Biochemist: The site on this invasion protein from Hyphomicrobiales offers an exposed strand edge and a mix of polar, charged and nonpolar side chains. How does a small binder displace water from such a surface and still satisfy the groups it buries?

The target sequence: MTMSRALIALALISAPMTSALAQTPQRTTASYDDWTVRCEVNDTTKTCEMAQAMQIKGQAQPVTQIAIGRQSSKDPMKIVFQVPINVWLPTGAKLVADDKDPGIVGVYRRCLPGACIADIEIKDDVIKKLRGLTDNGKLQFKDAALQDIAIPVSFKGFGQAYDAMTKP

The starting minibinder, 72 residues long: NEYADIVIELYKKFEELLDKANPSSKKEQKKARKKLKKIAKKRGFKVEFVDDEGNFYLKTPDGGKYTYDENQ

In silico complex, binder last:
Amino acid sequence: MTMSRALIALALISAPMTSALAQTPQRTTASYDDWTVRCEVNDTTKTCEMAQAMQIKGQAQPVTQIAIGRQSSKDPMKIVFQVPINVWLPTGAKLVADDKDPGIVGVYRRCLPGACIADIEIKDDVIKKLRGLTDNGKLQFKDAALQDIAIPVSFKGFGQAYDAMTKP
Amino acid sequence: NEYADIVIELYKKFEELLDKANPSSKKEQKKARKKLKKIAKKRGFKVEFVDDEGNFYLKTPDGGKYTYDENQ
């Protein structure tokens, strides 16, 4: 129970609390319809991202994720695609609004034991386009056998999540 | 994200209120919850308690539902 952990042992907390807890990362999670904003806050930085996890039908945990964020207001905004391992690398992963859209193509950067990661910088015109979408788009990539994979992506709450993530 | 700082502040304030409240007193626990709701409302936030154990989320003016994770 989260509140039972408020039996904050030691500390009554006066002096040590001001020092020790300042080093522990503090995290908030927010939902805006189908998009989640996560922020990690410490004494010197606040870093936020927005994300949507797409779950394979019949599985308990998500297999794919799209995230948008930047390290600071001075850094470019990036979109990051997390897809399963064993994917065809040369053509990347892409997010399309519909089948006629050339889309946002992420370049694969690395594969971890459980996922491959692609990303690309996106600019405000791309954000404006995504904010205007009312229908689902698709995250598209190829598996290692060159089969086309497409996973629906919701844009419900996208604009609200983006505004929350970037509000100074 | 301006809301993240306020959410963290409100969660920590509730911890303080619970620390001062008698854990065996339902009156004091309920009073602490009412006080959190009042403090949050002054910031434009709505507190939604999800059980009788003090778990809650905050609704922000833009429609977000925020939680805080102290243990990670």
């Amino acid at each position: 129970m989260t509140m039972s952990r408020a039996l904050i042992a030691l500390a009554l907390i006066s002096a040590p609390m001001t020092s020790a807890l300042a080093q522990t990362p503090q995290r908030t999670t927010a939902s805006y319809d189908d998009w989640t904003v996560r922020c990690e806050v410490n004494d010197t930085t606040k870093t936020c991202e927005m994300a949507q996890a797409m779950q394979i039908k019949g599985q308990a945990q998500p297999v794919t994720q799209i995230a948008i964020g930047r390290q600071s207001s001075k850094d470019p905004m990036k979109i990051v695609f997390q897809v399963p391992i064993n994917v065809w690398l040369p053509t990347g992963a892409k997010l399309v609004a519909d089948d006629k859209d050339p889309g946002i193509v992420g370049v694969y950067r690395r594969c971890l034991p459980g996922a491959c990661i692609a990303d690309i910088e996106i600019k405000d015109d791309v954000i404006k386009k995504l904010r205007g979408l009312t229908d689902n788009g698709k995250l598209q990539f190829k598996d290692a056998a060159l089969q086309d994979i497409a996973i629906p992506v919701s844009f419900k709450g996208f604009g609200q999540a983006y505004d929350a993530m970037t509000k100074p | 994200n301006e809301y993240a700082d306020i959410v963290i502040e409100l969660y920590k304030k509730f911890e303080e209120l619970l620390d001062k409240a008698n854990p065996s007193s339902k009156k004091e626990q309920k009073k602490a919850r009412k006080k959190l709701k009042k403090i949050a409302k002054k910031r434009g936030f709505k507190v939604e308690f999800v059980d009788d154990e003090g778990n809650f989320y905050l609704k922000t003016p833009d429609g977000g539902k925020y939680t805080y994770d102290e243990n990670q």

Structural biologist: It pairs its third strand with the target's backbone at Arg27, Thr29 and Ser31. Its first helix lies over the target's Thr28, Cys39 and Val41, and its N-terminal end reaches the target's Lys46, Ala164 and Lys167. All structures and changes in binding here are computed, and none is measured. Each candidate is a mutated binder, compared with the best design so far, the template.

Biochemist: What happens with leucine in place of Ala4, in the first helix?

Structural biologist: It is expected to reduce affinity sharply. Alanine rests against the target's Cys39, and leucine also reaches Thr28, but the binder's Asn1 loses its contacts with the target's Cys39 and Lys46. The extra bulk probably displaces the N-terminus.

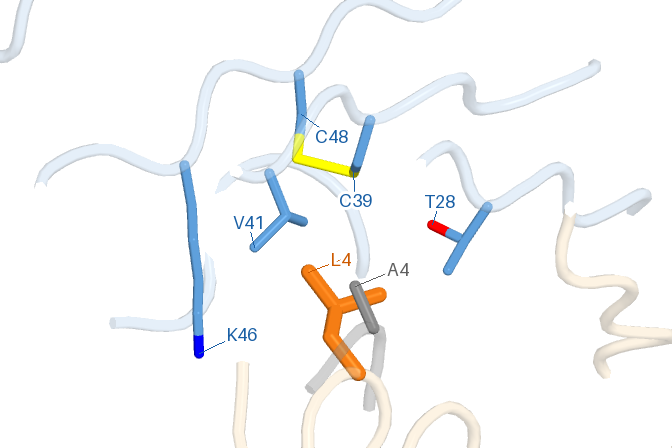
Leucine in place of Ala4 near the target's Thr28, Cys39 and Lys46, with the old side chain gray, the new one orange and target residues blue. Each close-up shows one of several predicted models, with close polar atoms joined by dashes; the description keeps to bonds found in a majority of the models.

Biochemist: And isoleucine in place of Thr60, in the second strand?

Structural biologist: A large reduction in affinity is expected. Threonine only grazes the target's Tyr32, and with isoleucine no reliable bound arrangement emerges. So faint a contact does not explain the loss.

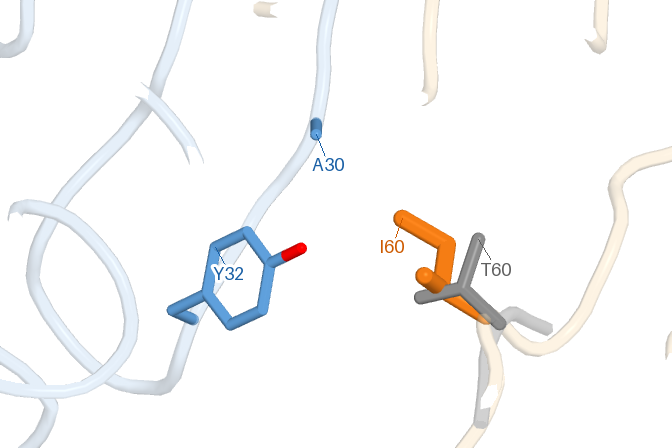
Isoleucine in place of Thr60, overlaid on the earlier pose beside the target's Ala30 and Tyr32.

Biochemist: What about phenylalanine in place of Tyr66, in the third strand, with isoleucine in place of Asn71, in the tail?

Structural biologist: That should greatly reduce predicted affinity, and the binder's placement becomes uncertain. Tyr66 lies against the target's Ala30 and Tyr32 and hydrogen-bonds to the latter, while Asn71 has no lasting contact. The missing hydroxyl is a plausible cause, though neither mutation is isolated.

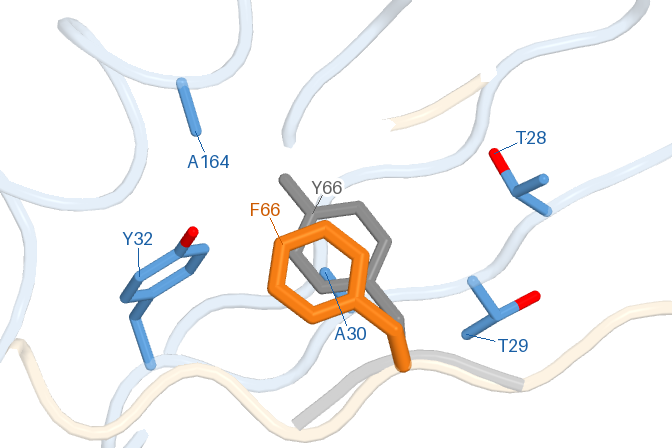
Phenylalanine in place of Tyr66, near the target's Ala30 and Tyr32.

Biochemist: In that same strand, leucine in place of Lys65 and serine in place of Tyr68?

Structural biologist: Affinity is expected to fall steeply. Leu65 keeps the backbone bond to the target's Ser31, but serine gives up tyrosine's packing on the target's Gln26. The binder shifts, parting its Val7 and Tyr66 from the target's Thr28 and Tyr32, respectively. Either mutation could be responsible.

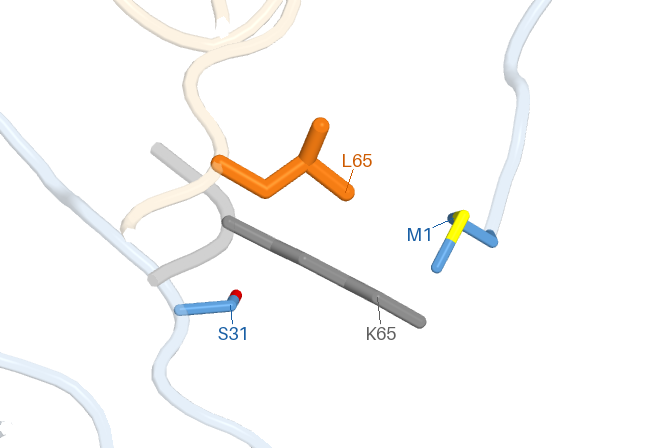
Leucine in place of Lys65, with the target's Met1 and Ser31.

Biochemist: Back in the first helix, valine in place of Phe14?

Structural biologist: This is expected to reduce affinity greatly. Phe14 has no persistent target contact, yet the candidate lacks a dependable docking position. Perhaps the ring supports the binder's own fold, which the smaller valine would do less well.

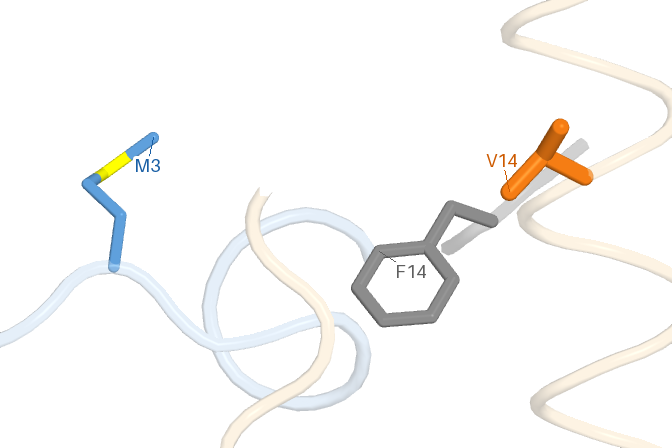
Valine in place of Phe14, with the target's Met3.

Biochemist: How does leucine in place of Val50, in a loop, fare?

Structural biologist: It is expected to enhance affinity, and this candidate becomes the template. Neither side chain stays in touch with the target. The binder's Glu2 now packs against the target's Lys167, already its salt-bridge partner, but the contacts do not show how the distant mutation helps.

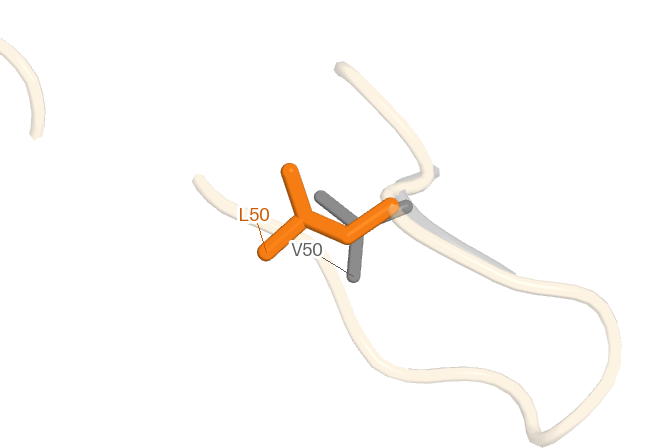
Leucine in place of Val50, with no target residue near enough to draw.

Biochemist: Now asparagine in place of Lys59, in the second strand, and leucine in place of Tyr68?

Structural biologist: Together they are expected to enhance affinity, so both join Leu50 in the template. Position 59 stays off the interface. Leu68 merely brushes the target's Gln26, Arg27 and Thr28, whereas tyrosine packs on Gln26. However, the binder's Asp69 gains packing on the target's Arg27 and a hydrogen bond to Thr29. The strand's end may seat better, though the credit cannot be divided.

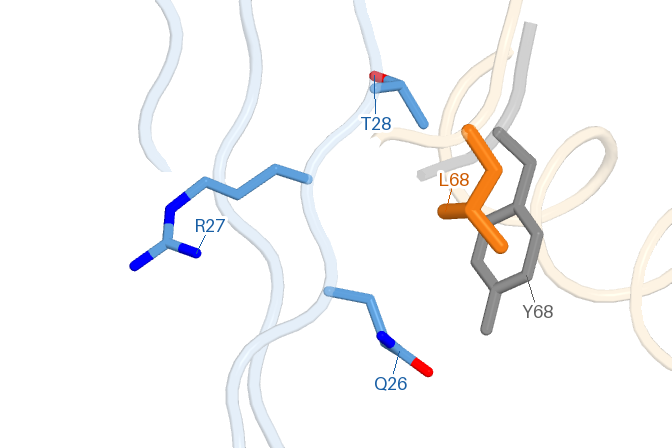
Leucine in place of Tyr68, beside the target's Gln26, Arg27 and Thr28.

Biochemist: What of phenylalanine in place of Leu36, in the second helix, with tryptophan in place of Thr67, in the third strand?

Structural biologist: Enhanced affinity is expected, and both are carried forward. Position 36 makes no lasting target contact either way. Trp67 keeps threonine's backbone bond to the target's Thr29 and adds packing on Thr29 and Ala30, where a broad ring could shield the paired strands from water. The binder's Asn1, Ala4 and Asp5 also gain packing on the target's Cys48, Thr28 and Lys46, respectively. Either mutation may contribute.

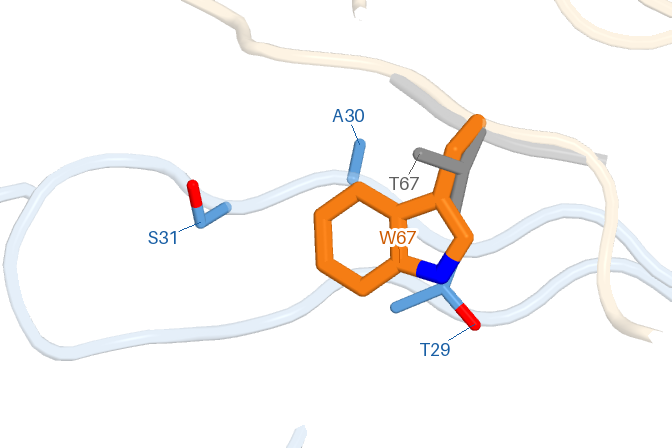
Tryptophan in place of Thr67, alongside the target's Thr29, Ala30 and Ser31.

Biochemist: Suppose we take isoleucine in place of Tyr3, in the first helix, and leucine in place of Tyr66.

Structural biologist: The pair is expected to reduce affinity substantially. Ile3 trades a faint touch on the target's Tyr32 for packing on Ala164. Leu66 keeps the target's Ala30 but loses Tyr32, and the binder's Asn1 and Glu2 let go of the target's Lys167. The new contacts apparently cannot compensate.

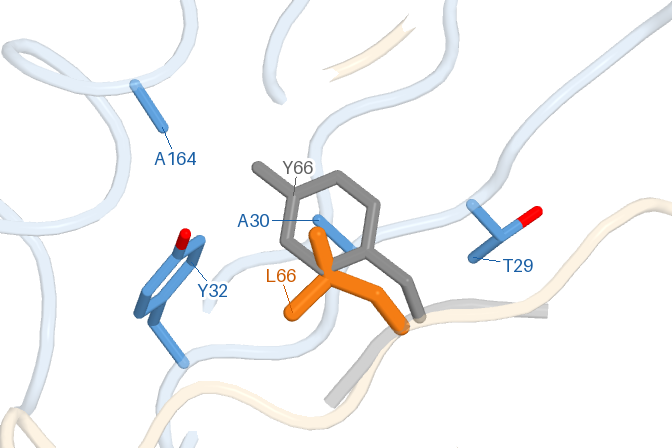
Leucine in place of Tyr66, near the target's Ala30, Tyr32 and Ala164.

Biochemist: And glycine in place of Val7, in the first helix?

Structural biologist: Expect a large drop in affinity. Valine covers the target's Thr28, whereas glycine has no side chain to do so and also tends to destabilize helices. The binder's Asp69 loses Thr28 too, suggesting that the surrounding packing loosens.

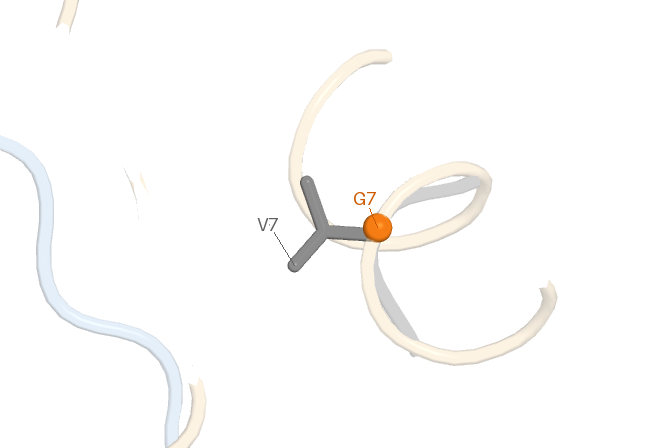
Glycine in place of Val7, with the old binder overlaid on the new pose and no target residue within drawing range.

Biochemist: What if leucine in place of Tyr66 comes with glycine in place of Asp69, just past the strand?

Structural biologist: That combination is expected to reduce affinity markedly. Leu66 again loses the target's Tyr32. Gly69 bonds through its backbone to the target's Arg27 and Thr29 but lacks aspartate's packing on Arg27 and Thr28. The binder moves, and a new salt bridge from its Glu70 to the target's Arg27 seems insufficient to offset these losses.

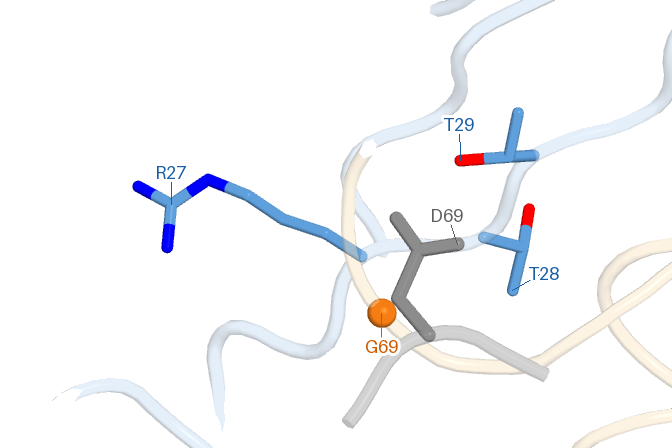
Glycine in place of Asp69, by the target's Arg27, Thr28 and Thr29.

Biochemist: Near the N-terminus, aspartate in place of Glu2 and glutamine in place of Asp5?

Structural biologist: Reduced affinity is expected. In the template, Glu2 forms a salt bridge with the target's Lys167, and Asp5 with the target's Lys46. The shorter Asp2 switches to Lys46, while neutral Gln5 only skims the target's Val41. The binder shifts and its Asn1 loses contacts. One acid apparently cannot do the work of both.

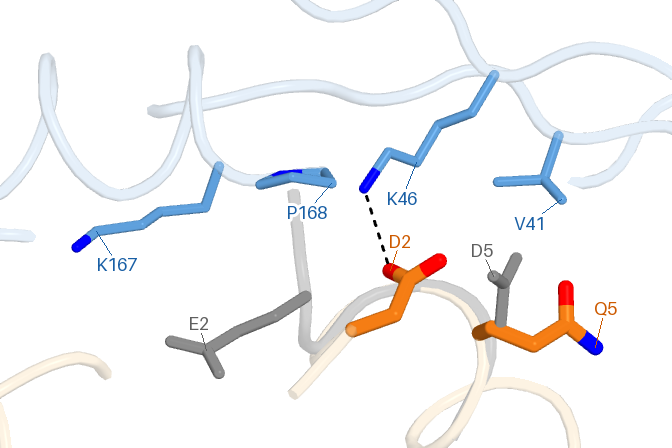
Aspartate in place of Glu2 and glutamine in place of Asp5, with the target's Val41, Lys46 and Lys167.

Biochemist: How about tyrosine in place of Asp62, in a loop, plus alanine in place of Leu68?

Structural biologist: These are expected to reduce affinity severely, leaving no trustworthy model of the complex. The mutations remove the carboxylate that hydrogen-bonds to the target's Tyr32 and trim a side chain lying lightly along the target's Gln26 to Thr28. Both ends of the strand pairing may suffer.

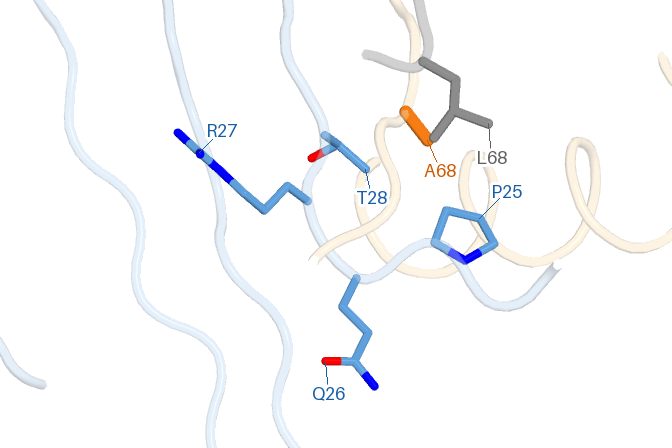
Alanine in place of Leu68, near the target's Gln26, Arg27 and Thr28.

Biochemist: Within the third strand, serine in place of Gly64 and tyrosine in place of Trp67?

Structural biologist: Much lower affinity is expected. Where glycine hardly touches the target, serine hydrogen-bonds to its Ser31 backbone and packs on its Tyr32. Tyr67 keeps the target's Thr29 but loses Ala30. The binder shifts, and its Lys65 loses the backbone bond to the target's Ser31, so the new bond may come at the expense of strand pairing.

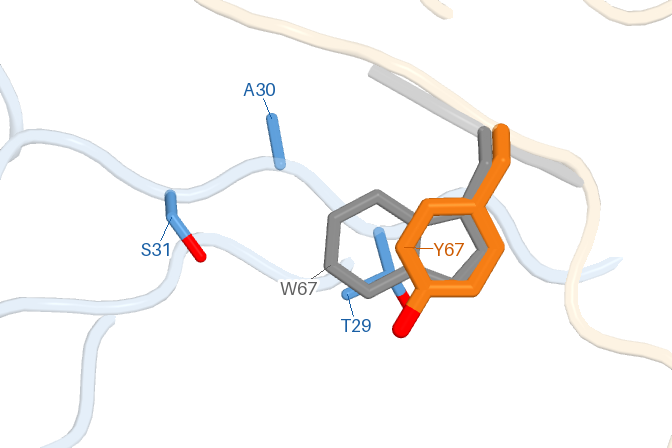
Tyrosine in place of Trp67, alongside the target's Thr29, Ala30 and Ser31.

Biochemist: What follows from isoleucine in place of Asn1, with alanine in place of Lys65?

Structural biologist: The expected result is a large reduction in affinity. Asn1 nestles against the target's Cys39, Cys48 and Ala164 and hydrogen-bonds to Lys46, Ala164 and Lys167. Isoleucine just grazes the target's Lys167 and Pro168, the binder shifts, and its Glu2 loses its salt bridge. Ala65 keeps its backbone bond, making position 1 the likelier cause, though it is not isolated.

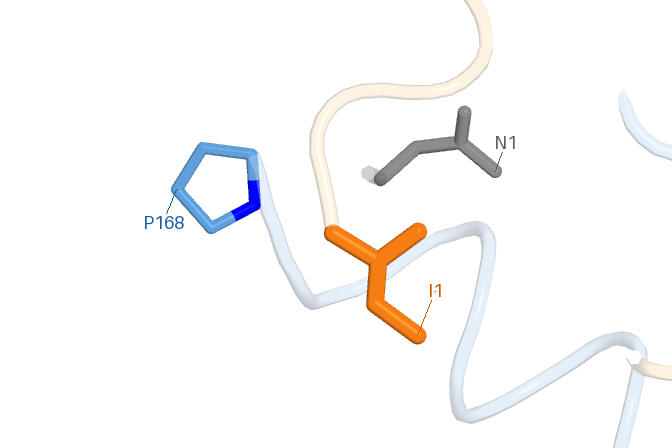
Isoleucine in place of Asn1 near the target's Pro168, with the old binder overlaid on the new pose.

Biochemist: And serine in place of Asp62, alone?

Structural biologist: It is expected to reduce affinity. Aspartate packs against and hydrogen-bonds to the target's Tyr32, while serine makes only glancing contact with Tyr32 and Gln160. Some N-terminal packing goes too. A carboxylate seems the better partner for that phenolic hydroxyl.

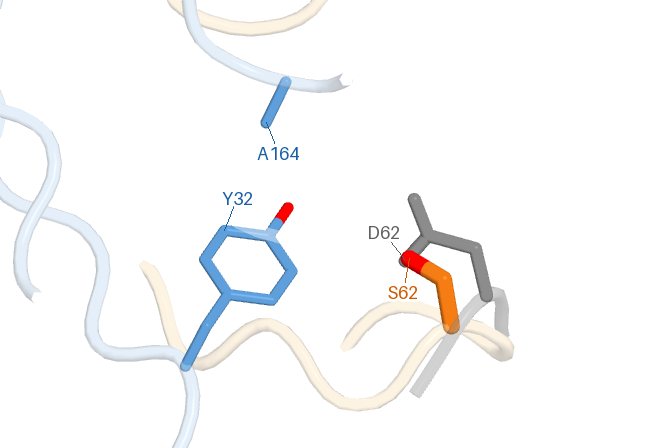
Serine in place of Asp62, near the target's Tyr32 and Ala164.

Biochemist: Then threonine in place of Val7, with tyrosine in place of Asp62?

Structural biologist: Affinity is expected to decline. Threonine, shaped like valine, still packs on the target's Thr28. Tyr62 loses the hydrogen bond to the target's Tyr32 and scarcely meets it. That echoes the serine result, although threonine's polarity may also cost something.

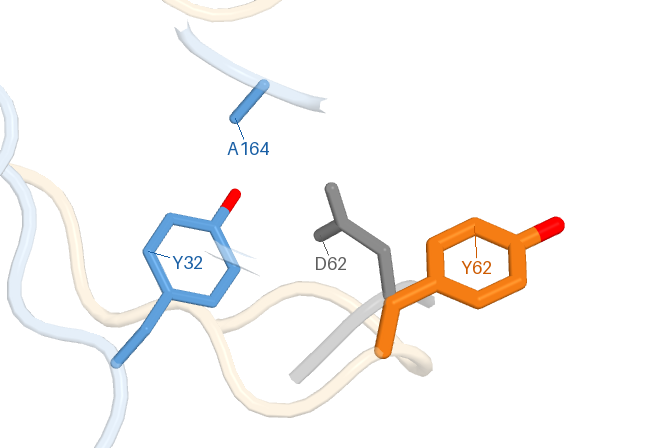
Tyrosine in place of Asp62, near the target's Tyr32 and Ala164.

Biochemist: What does glutamate in place of Val7 do?

Structural biologist: It is expected to reduce affinity heavily. Glutamate still packs on the target's Thr28, but the binder's Asp69 loses that residue, and its Asn1 loses the target's Cys48 and the bond to Ala164. A charge is probably costly in a spot that valine fills with compact hydrocarbon.

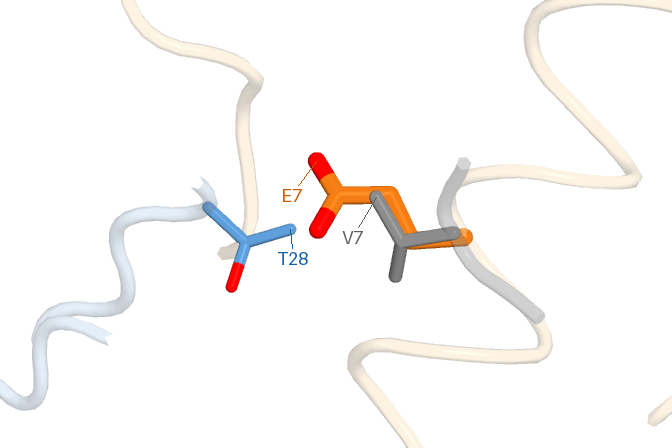
Glutamate in place of Val7, beside the target's Thr28.

Biochemist: And serine in place of Gly64, combined with leucine in place of Tyr66?

Structural biologist: A steep loss of affinity is expected, and no convincing bound position remains. Leucine cannot make tyrosine's hydrogen bond to the target's Tyr32, and serine adds bulk close by. Each mutation also appears in other losing candidates, but never alone.

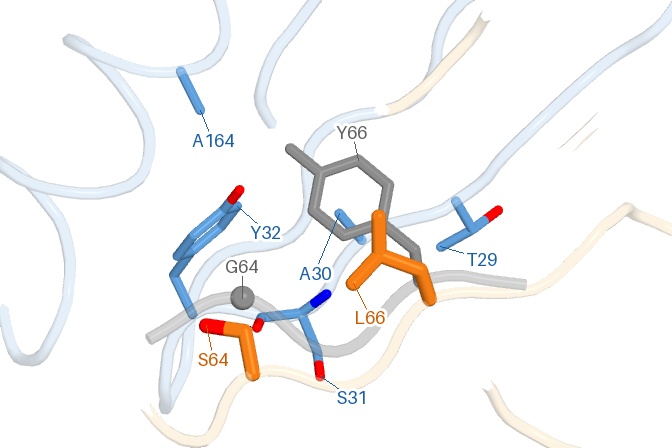
Leucine in place of Tyr66 and serine in place of Gly64, near the target's Ala30, Ser31 and Tyr32.

Biochemist: Which design is best overall?

Structural biologist: The template carrying Phe36, Leu50, Asn59, Trp67 and Leu68. It is expected to enhance affinity greatly over the start, and its interface is modelled with confidence.

Its sequence: NEYADIVIELYKKFEELLDKANPSSKKEQKKARKKFKKIAKKRGFKVEFLDDEGNFYLNTPDGGKYWLDENQ

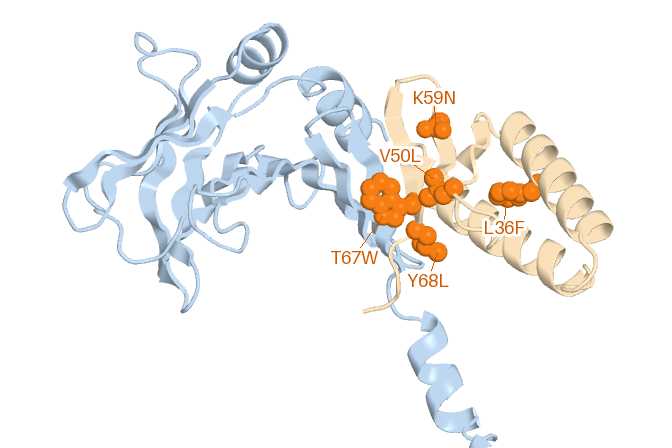
The whole final complex, with the target pale blue, the binder pale orange and side chains that differ from the start as orange spheres.

Biochemist: So what does this target want from a binder?

Structural biologist: The predictions favor a strand whose backbone, at binder positions 65, 67 and 69, pairs with the target's Ser31, Thr29 and Arg27. The best version has a broad aromatic at 67, leucine at 68 and aspartate at 69. The target's Tyr32 appears to want hydrogen-bonding partners, supplied by the binder's Asp62 and Tyr66.

On the binder's helix, they favor small Ala4 and compact, nonpolar Val7 over the target's Cys39 and Thr28, with Ile8 packing alongside, though that position is never varied. The binder's Asn1 anchors the N-terminus, and its Glu2 and Asp5 match the target's Lys167 and Lys46.

They disfavor leucine's bulk at binder position 4, glycine or glutamate at 7, and losing the bonds to the target's Tyr32, as well as valine at 14 and isoleucine at 60, despite little direct contact there. Added contacts seem to help only when the strand pairing and the N-terminal anchor stay in place.